Designing a minibinder against a cytokinin riboside 5'-monophosphate phosphoribohydrolase

The target was cytokinin riboside 5'-monophosphate phosphoribohydrolase from the Bacteroidota/Chlorobiota group.

Target sequence: MPHRICVYCAASQRVAARYLQLAEQVGVRLAQAGYELIYGGGDVGLMGALARSVHRHGGRVVGVIPEALQEREGIAYELADALIVTQTLQERKAIMFTRADAFLVLPGGFGTLEEFMEVLTLRQLGYHHKPIVLLNYDGFFDLLLQFFAHLRRQHFVPARWPFTVASALDEAFALLERSLSSSADFSTG

Starting binder, our first reference: EVPEFFGIRLRLRPGRGRADEDKRDVIEFLKVKFKPLYSEAIRRGDFAEARRILIQFIEAVQRIL

Computed backbone of the complex, before any changes:
């Protein structure tokens, strides 16, 4: 079974071009690694750039989108290999979480942060052990990580992060590959 | 008027493979949603609701298969 990577990213097209280019590069790397993309099912912004790039390079795309958004013209990526249409946003997140073997978090807004915070909290509490890689591309998450360090100093969270941080795309995919291999192989610890 | 408990749909692109795996994953999610809803209706003694939940669940599974 090919590994399934859930990518959380922004839907916005109003961001600097380098973020759209990052999403395209992530799509290339997912396809080259033989990973299946699990994502929010959108055709715009980073989500659209990501999905089309995976397909352009021969990969498989599974989208999960609420009915209200799917019914709007131009929102859903209609060429997805499978499109799961949910009634609620909560169901969308649950299905994306359940299907994924690992999570990759790209630059994004509140929706991306909400998804990241949910999956890291579930891991901290022991509901899953799936790898979570935060791609701190170009320092995008520096302020968030500083705030997390503040939470740790104030003893509101454990000392060990329930996620890993990559500063570049190559590092992110090396972490994914290592973590997924460790999960399948008892000898690598 | 009647709540739709299992409105999840699966749209597969023909000829892309792995359809059975996609269907199984959605059916497992339907089961996970069904069990607590049905059990709670039974526990409350709302057997009309329990029946509606069961019928909707069966119909949802049939739509996926």
């Amino acid at each position: 079974m090919p590994h399934r990577i859930c990518v959380y990213c922004a839907a916005s097209q109003r961001v600097a071009a380098r973020y759209l280019q990052l999403a395209e590069q992530v799509g290339v790397r997912l396809a080259q690694a033989g990973y299946e993309l699990i994502y929010g099912g959108g055709d715009v912004g980073l989500m659209g750039a990501l999905a089309r790039s995976v397909h352009r390079h021969g990969g498989r795309v599974v989208g999960v989108i609420p009915e209200a958004l799917q019914e709007r013209e131009g929102i859903a990526y209609e060429l997805a290999d499978a499109l799961i249409v949910t009634q609620t946003l909560q169901e969308r997140k649950a299905i994306m979480f359940t299907r994924a073997d690992a999570f990759l978090v790209l630059p994004g807004g509140f929706g991306t942060l909400e998804e990241f915070m949910e999956v890291l909290t579930l891991r901290q509490l022991g509901y899953h052990h799936k790898p979570i890689v935060l791609l701190n591309y170009d320092g995008f998450f520096d302020l968030l990580l500083q705030f997390f360090a503040h939470l740790r100093r104030q003893h509101f969270v454990p000392a060990r992060w329930p996620f890993t941080v990559a500063s570049a795309l190559d590092e992110a995919f090396a972490l994914l590959e290592r973590s997924l291999s460790s999960s399948a192989d008892f000898s690598t610890g | 008027e009647v709540p739709e408990f299992f409105g999840i749909r699966l749209r597969l692109r023909p000829g892309r493979g792995r359809a059975d795996e996609d269907k199984r994953d959605v059916i497992e999610f339907l089961k996970v949603k069904f069990k607590p809803l049905y059990s709670e209706a039974i526990r409350r003694g709302d057997f009309a609701e329990a029946r509606r939940i069961l019928i909707q669940f069966i119909e949802a599974v049939q739509r996926i298969l």

Every structure and binding effect here was computed rather than measured.

1. Carrying E4I+G7N+R18G+D25E, the modelled complex appeared far less stable than the reference. Binder loop residues E4 and G7 had made backbone hydrogen bonds to target Q87, while R18 had formed a salt bridge with target E36, and D25 with target R4 and R99. The candidate found no reliable pose, so we could not trace the damage to one mutation.

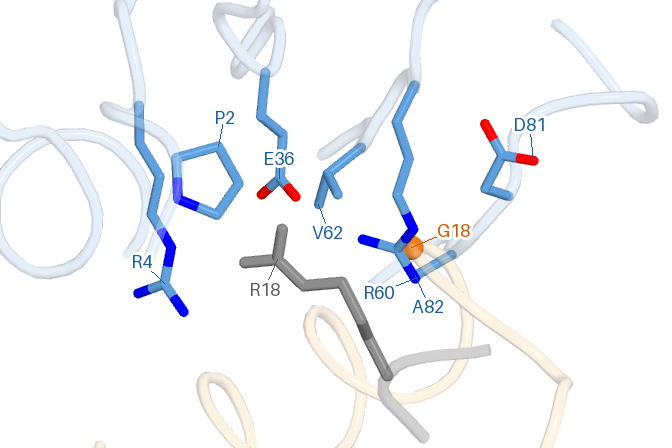
R18G laid onto the earlier pose near target E36 and R60, with the old side chain gray, the new one orange and target residues blue. Dashes in these pictures mark polar contacts in a single prediction; a bond that most other predictions lack is treated as absent in the text.

2. The F5N variant was predicted to bind worse. Binder F5 had only grazed target Q87, and asparagine made no lasting contact. Its loop shifted, however: binder P3 settled against Q87, E4 lost its hydrogen bond there, and I8 left target E91. A residue that hardly met the target thus seemed to influence its neighbors, though these shifts need not explain the decline.

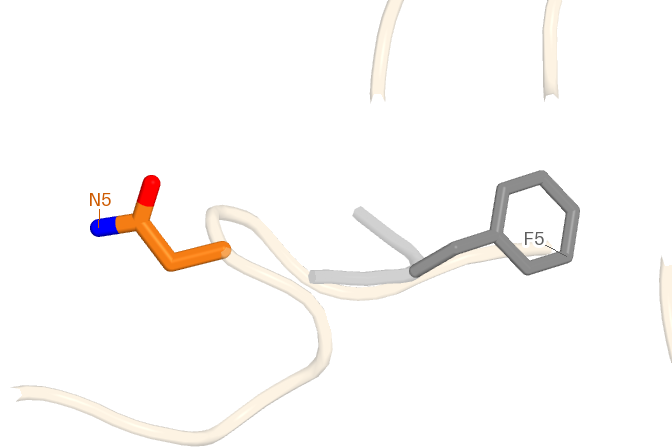
F5N, with the old binder laid onto the new pose and no target residue close enough to draw.

3. The computed affinity of G7N+L12I+D25V+F29Y sank below the reference. On the binder's first helix, V25 still touched target R99 but could not form aspartate's salt bridges, while Y29 added contact with target A94. On the binder's strand, I12 only brushed target A82, where leucine had packed, and in the loop N7 traded a hydrogen bond to target Q87 for packing. The losses apparently outweighed the gains.

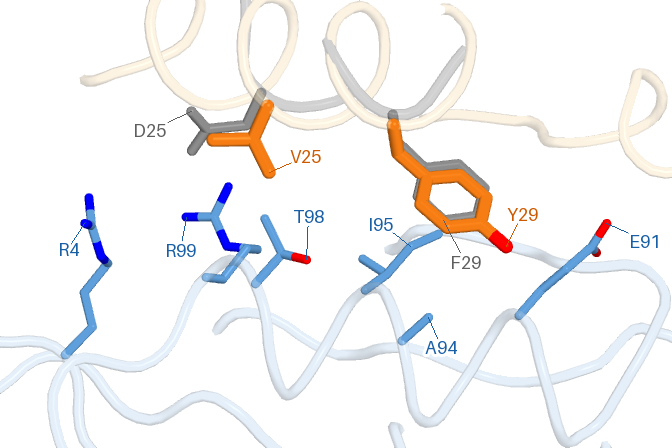
F29Y and D25V with target R4, E91, A94, I95, T98 and R99.

4. We marked G7T+R11I+D25Q+F29V as a far worse binder by prediction, and it had no dependable pose. Isoleucine could not reproduce binder R11's salt bridge to target E78, and glutamine lacked D25's charge. Valine also offered less surface than F29 had laid against target E91 and I95. Any of these could have contributed.

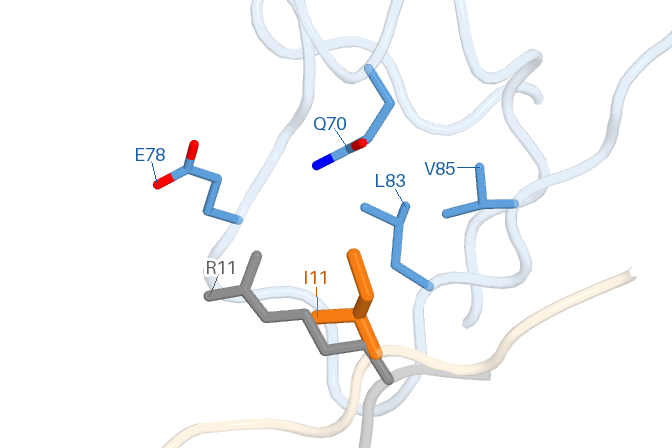
R11I with target Q70, E78, L83 and V85.

5. Consider E4F+F6L+R9Q+R11E, which was predicted to worsen binding sharply and left the pose unresolved. Binder R9 and R11 had paired their backbones with target V85 and L83, extending a target sheet, while their side chains reached target E67 and E78. Removing both positive charges and adding a negative one plausibly suited this acidic edge poorly.

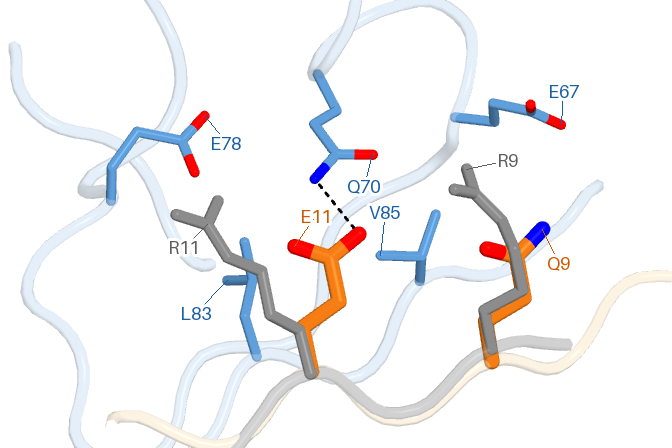
R11E and R9Q with target E67, Q70, E78, L83 and V85.

6. For D25F, the prediction was a large improvement. Aspartate had formed salt bridges with target R4 and R99, whereas phenylalanine packed against target I84, I95, T98 and R99. Binder E21 took over the pairing with R4. This lone mutation suggested that covering the largely nonpolar patch between the target's strand and helix was worth more than the original ion pairs. D25F became the reference.

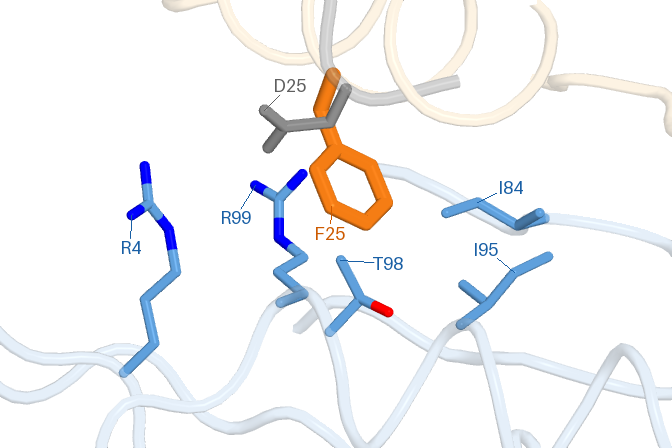
D25F with target R4, I84, I95, T98 and R99.

7. With E4R+R9E+R13E+F29A, the modelled complex looked far less stable, and no convincing pose emerged. Binder R13 had rested on target L79, A80 and D81 and hydrogen-bonded to the backbone of that loop. Glutamates at binder positions 9 and 13 may have been repelled by target E67 and D81, while alanine removed the ring that had covered target A94 and I95.

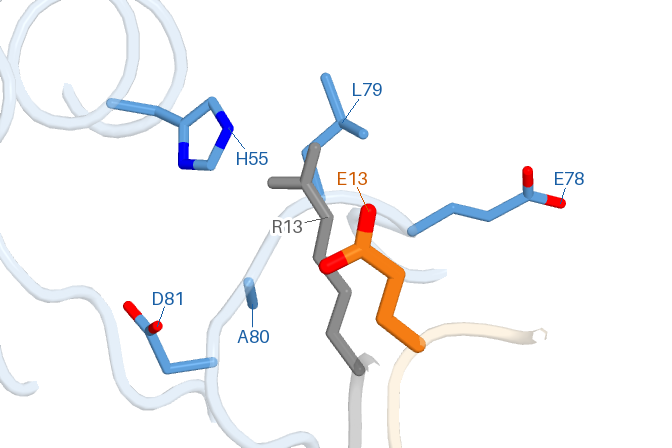
R13E with target H55, E78, L79, A80 and D81.

8. The G7N+I8V+F25D+R52E variant was expected to bind much worse. Binder D25 recovered its salt bridges but gave up the packing on target I84, I95 and T98. The shorter V8 kept target I95 and lost E91, N7 hydrogen-bonded to target Q87, and position 52 stayed out of contact. Given candidate 6, losing the phenylalanine was the likeliest cause.

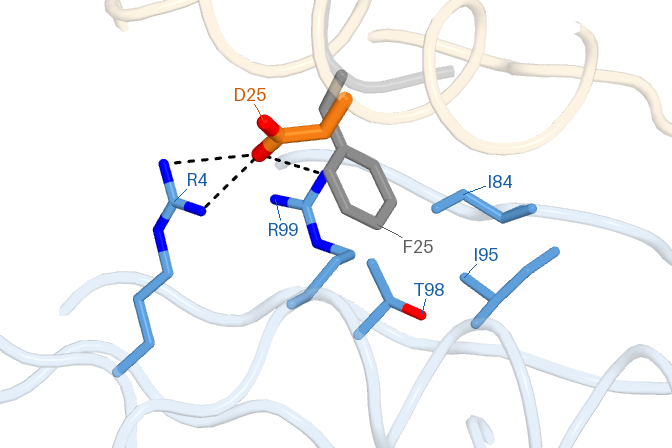
F25D with target R4, I84, I95, T98 and R99.

9. For L10Y+L12Y+E21D+D22S, predicted affinity fell far below the reference, with no trustworthy pose. Binder D22 had bridged target R60 and R99, which neutral serine could not do, and aspartate shortened position 21's reach toward target R4. The tyrosines may also have crowded the binder's strand where it ran beside target A82.

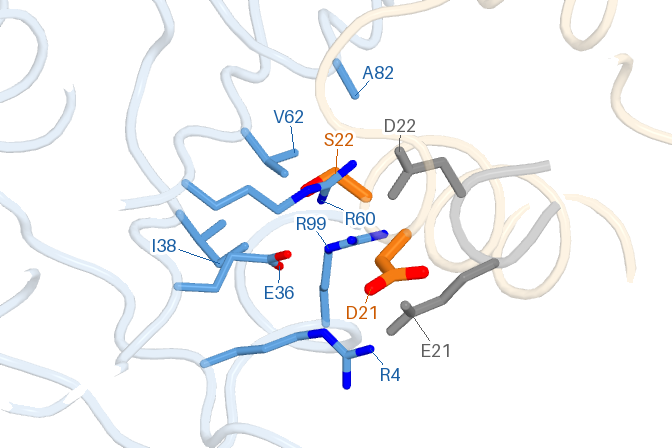
D22S and E21D laid onto the earlier pose, near target R4, R60, A82 and R99.

10. We noted F5N+G7D+G17P+R18G as a better binder by prediction. Binder P17 kept the backbone hydrogen bond to target R60 and may have stiffened its loop. G18 gave up a salt bridge to target E36 but removed a positive charge beside R60. D7 packed on target Q87, despite lying near the like-charged E67, and binder F29 gained target T98. The contacts did not single out a cause, and F5N alone had been unfavorable. All four mutations were carried forward.

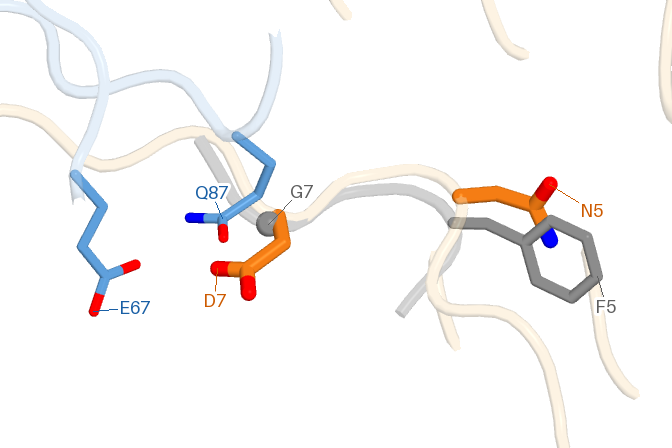
G7D and F5N with target E67 and Q87.

11. Take F29Y+E40D+I58R+A60G, which was expected to improve binding. Binder Y29 kept the ring's packing on target I95 and T98, lost A94, and added packing and a hydrogen bond with target E91. Binder I8 also regained E91. The other three positions made no lasting target contact, so tyrosine was the most direct explanation, although it was not tested alone and had appeared in the less favored candidate 3. This became the reference.

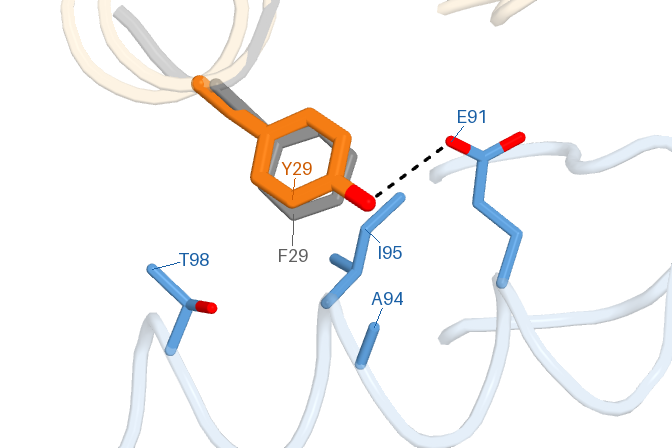
F29Y with target E91, A94, I95 and T98.

12. For D20E+F25D+Y29F+F34K, the forecast was a major setback. Binder D25 again exchanged broad packing for salt bridges to target R4 and R99. F29, lacking the hydroxyl, lost the hydrogen bond to target E91, and binder I8 slipped off that residue too. Positions 20 and 34 stayed clear of the target, so the two aromatic sites seemed the likelier source.

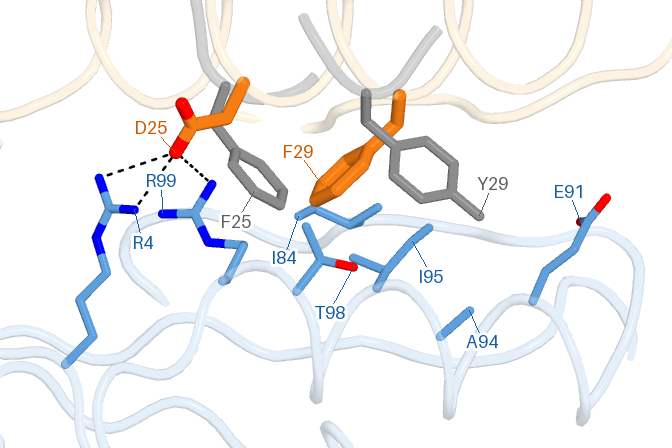
Y29F and F25D with target I84, E91, I95, T98 and R99.

13. Carrying I8G+G18A+V26A+K33Q, the modelled complex appeared much less stable and could not be placed with confidence. Binder I8 had packed on target E91 and I95, V26 had covered target I84, and K33 had formed a salt bridge with E91. Trimming two nonpolar side chains and neutralizing the lysine probably removed several supports around the same patch.

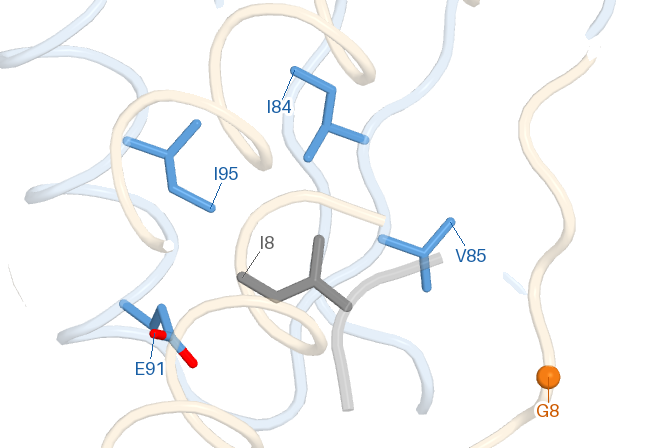
I8G laid onto the earlier pose, near target I84, V85, E91 and I95.

14. The R9I+R11V+G18D+K33N variant was predicted to bind far worse. Binder I9 and V11 preserved the backbone pairing with target V85 and L83, but lost the arginines' salt bridge to target E67 and packing on Q70. N33 no longer reached target E91. A new salt bridge from binder D18 to target R60 did not compensate, and backbone pairing was evidently not enough.

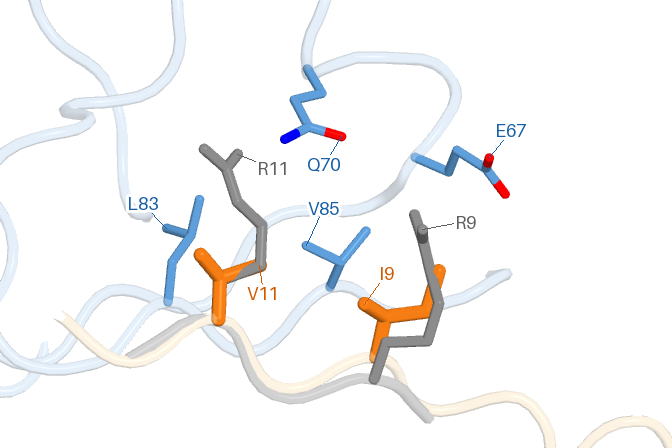
R11V and R9I with target E67, Q70, L83 and V85.

15. The computed affinity of P17W+E21R+D22Q+Y29R dropped steeply, and its pose was uncertain. Binder E21 and D22 had supplied negative charges to target R4, R60 and R99. Reversing one and neutralizing the other probably spoiled that match, while arginine at position 29 removed the ring lying on target I95.

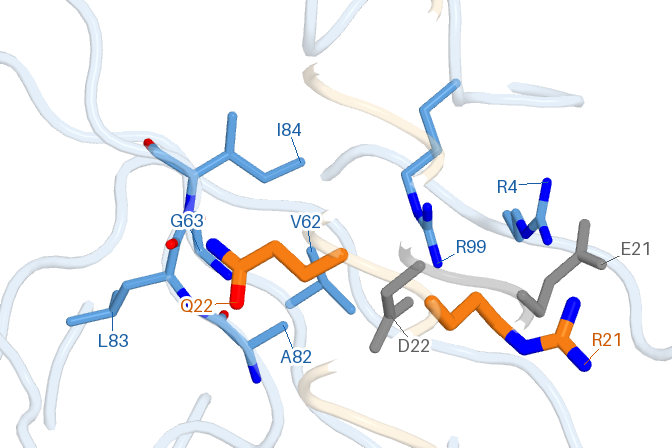
D22Q and E21R laid onto the earlier pose, near target R4, A82 and R99.

16. We expected L10E+R13H+E21L+F25Y, as modelled, to be a much weaker binder, and it too had no settled pose. Leucine could not maintain binder E21's salt bridge to target R4, and histidine had less reach than R13 along the target's L79 to D81 loop. E10 put a charge beside the paired strands, and Y25 brought a hydroxyl to the nonpolar patch. Their separate costs remained unknown.

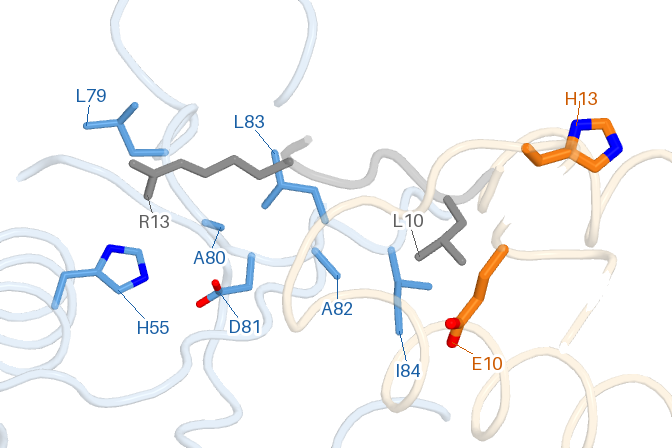
R13H and L10E with target L79, A80, D81, A82, L83 and I84.

17. Consider R9Q+R13S+R16K+E21K, which was predicted to worsen binding. Binder Q9 and S13 kept their backbone bonds to target V85 and D81, and K16 preserved the salt bridge to D81. However, Q9 lost target E67, S13 lost target L79 and A80, and K21 lost target R4. New packing by binder P3 and I8 apparently fell short of replacing those contacts.

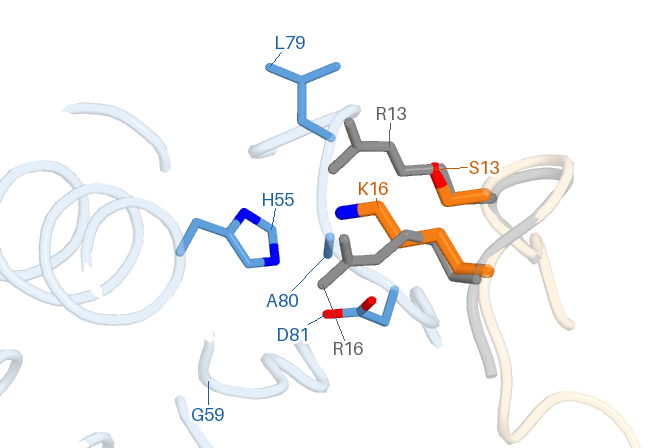
R13S and R16K with target L79, A80 and D81.

The best design was candidate 11, which carried F5N+G7D+G17P+R18G+D25F+F29Y+E40D+I58R+A60G. It had a confidently modelled interface and was predicted to bind far better than the starting binder.

Final sequence: EVPENFDIRLRLRPGRPGADEDKRFVIEYLKVKFKPLYSDAIRRGDFAEARRILIQFREGVQRIL

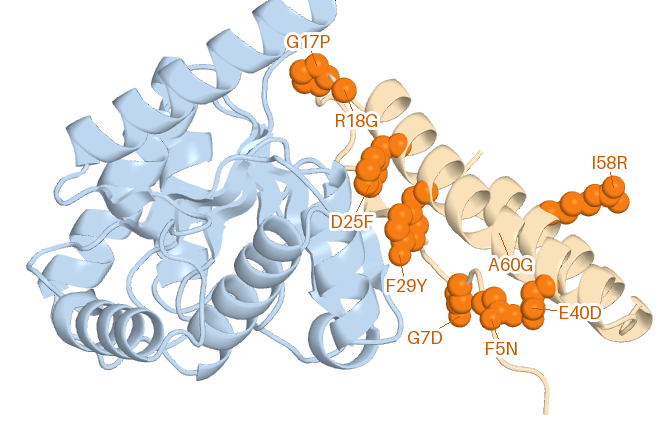
The whole final complex, with the target pale blue, the binder pale orange and side chains that differ from the start as orange spheres.

So what did this target want? The predictions most clearly favored phenylalanine at binder position 25, covering target I84, I95, T98 and R99. Around it, the best design placed nonpolar I8 and V26, a tyrosine at 29 that could both pack and hydrogen-bond to target E91, and a lysine at 33 paired with that same glutamate.

The predictions also favored a binder strand paired with target L83 and V85, with long, positive side chains at 9, 11, 13 and 16 along target E67, Q70 and the L79 to D81 loop. Acidic residues at binder 21 and 22 complemented target R4, R60 and R99. Most of this evidence came from combined mutations, so it supports the pattern more firmly than any single choice.

The changes to avoid, by these predictions, were returning to aspartate at 25, shrinking the nonpolar side chains around it, stripping the arginines from the binder's strand, and neutralizing or reversing the charges at 21 and 22.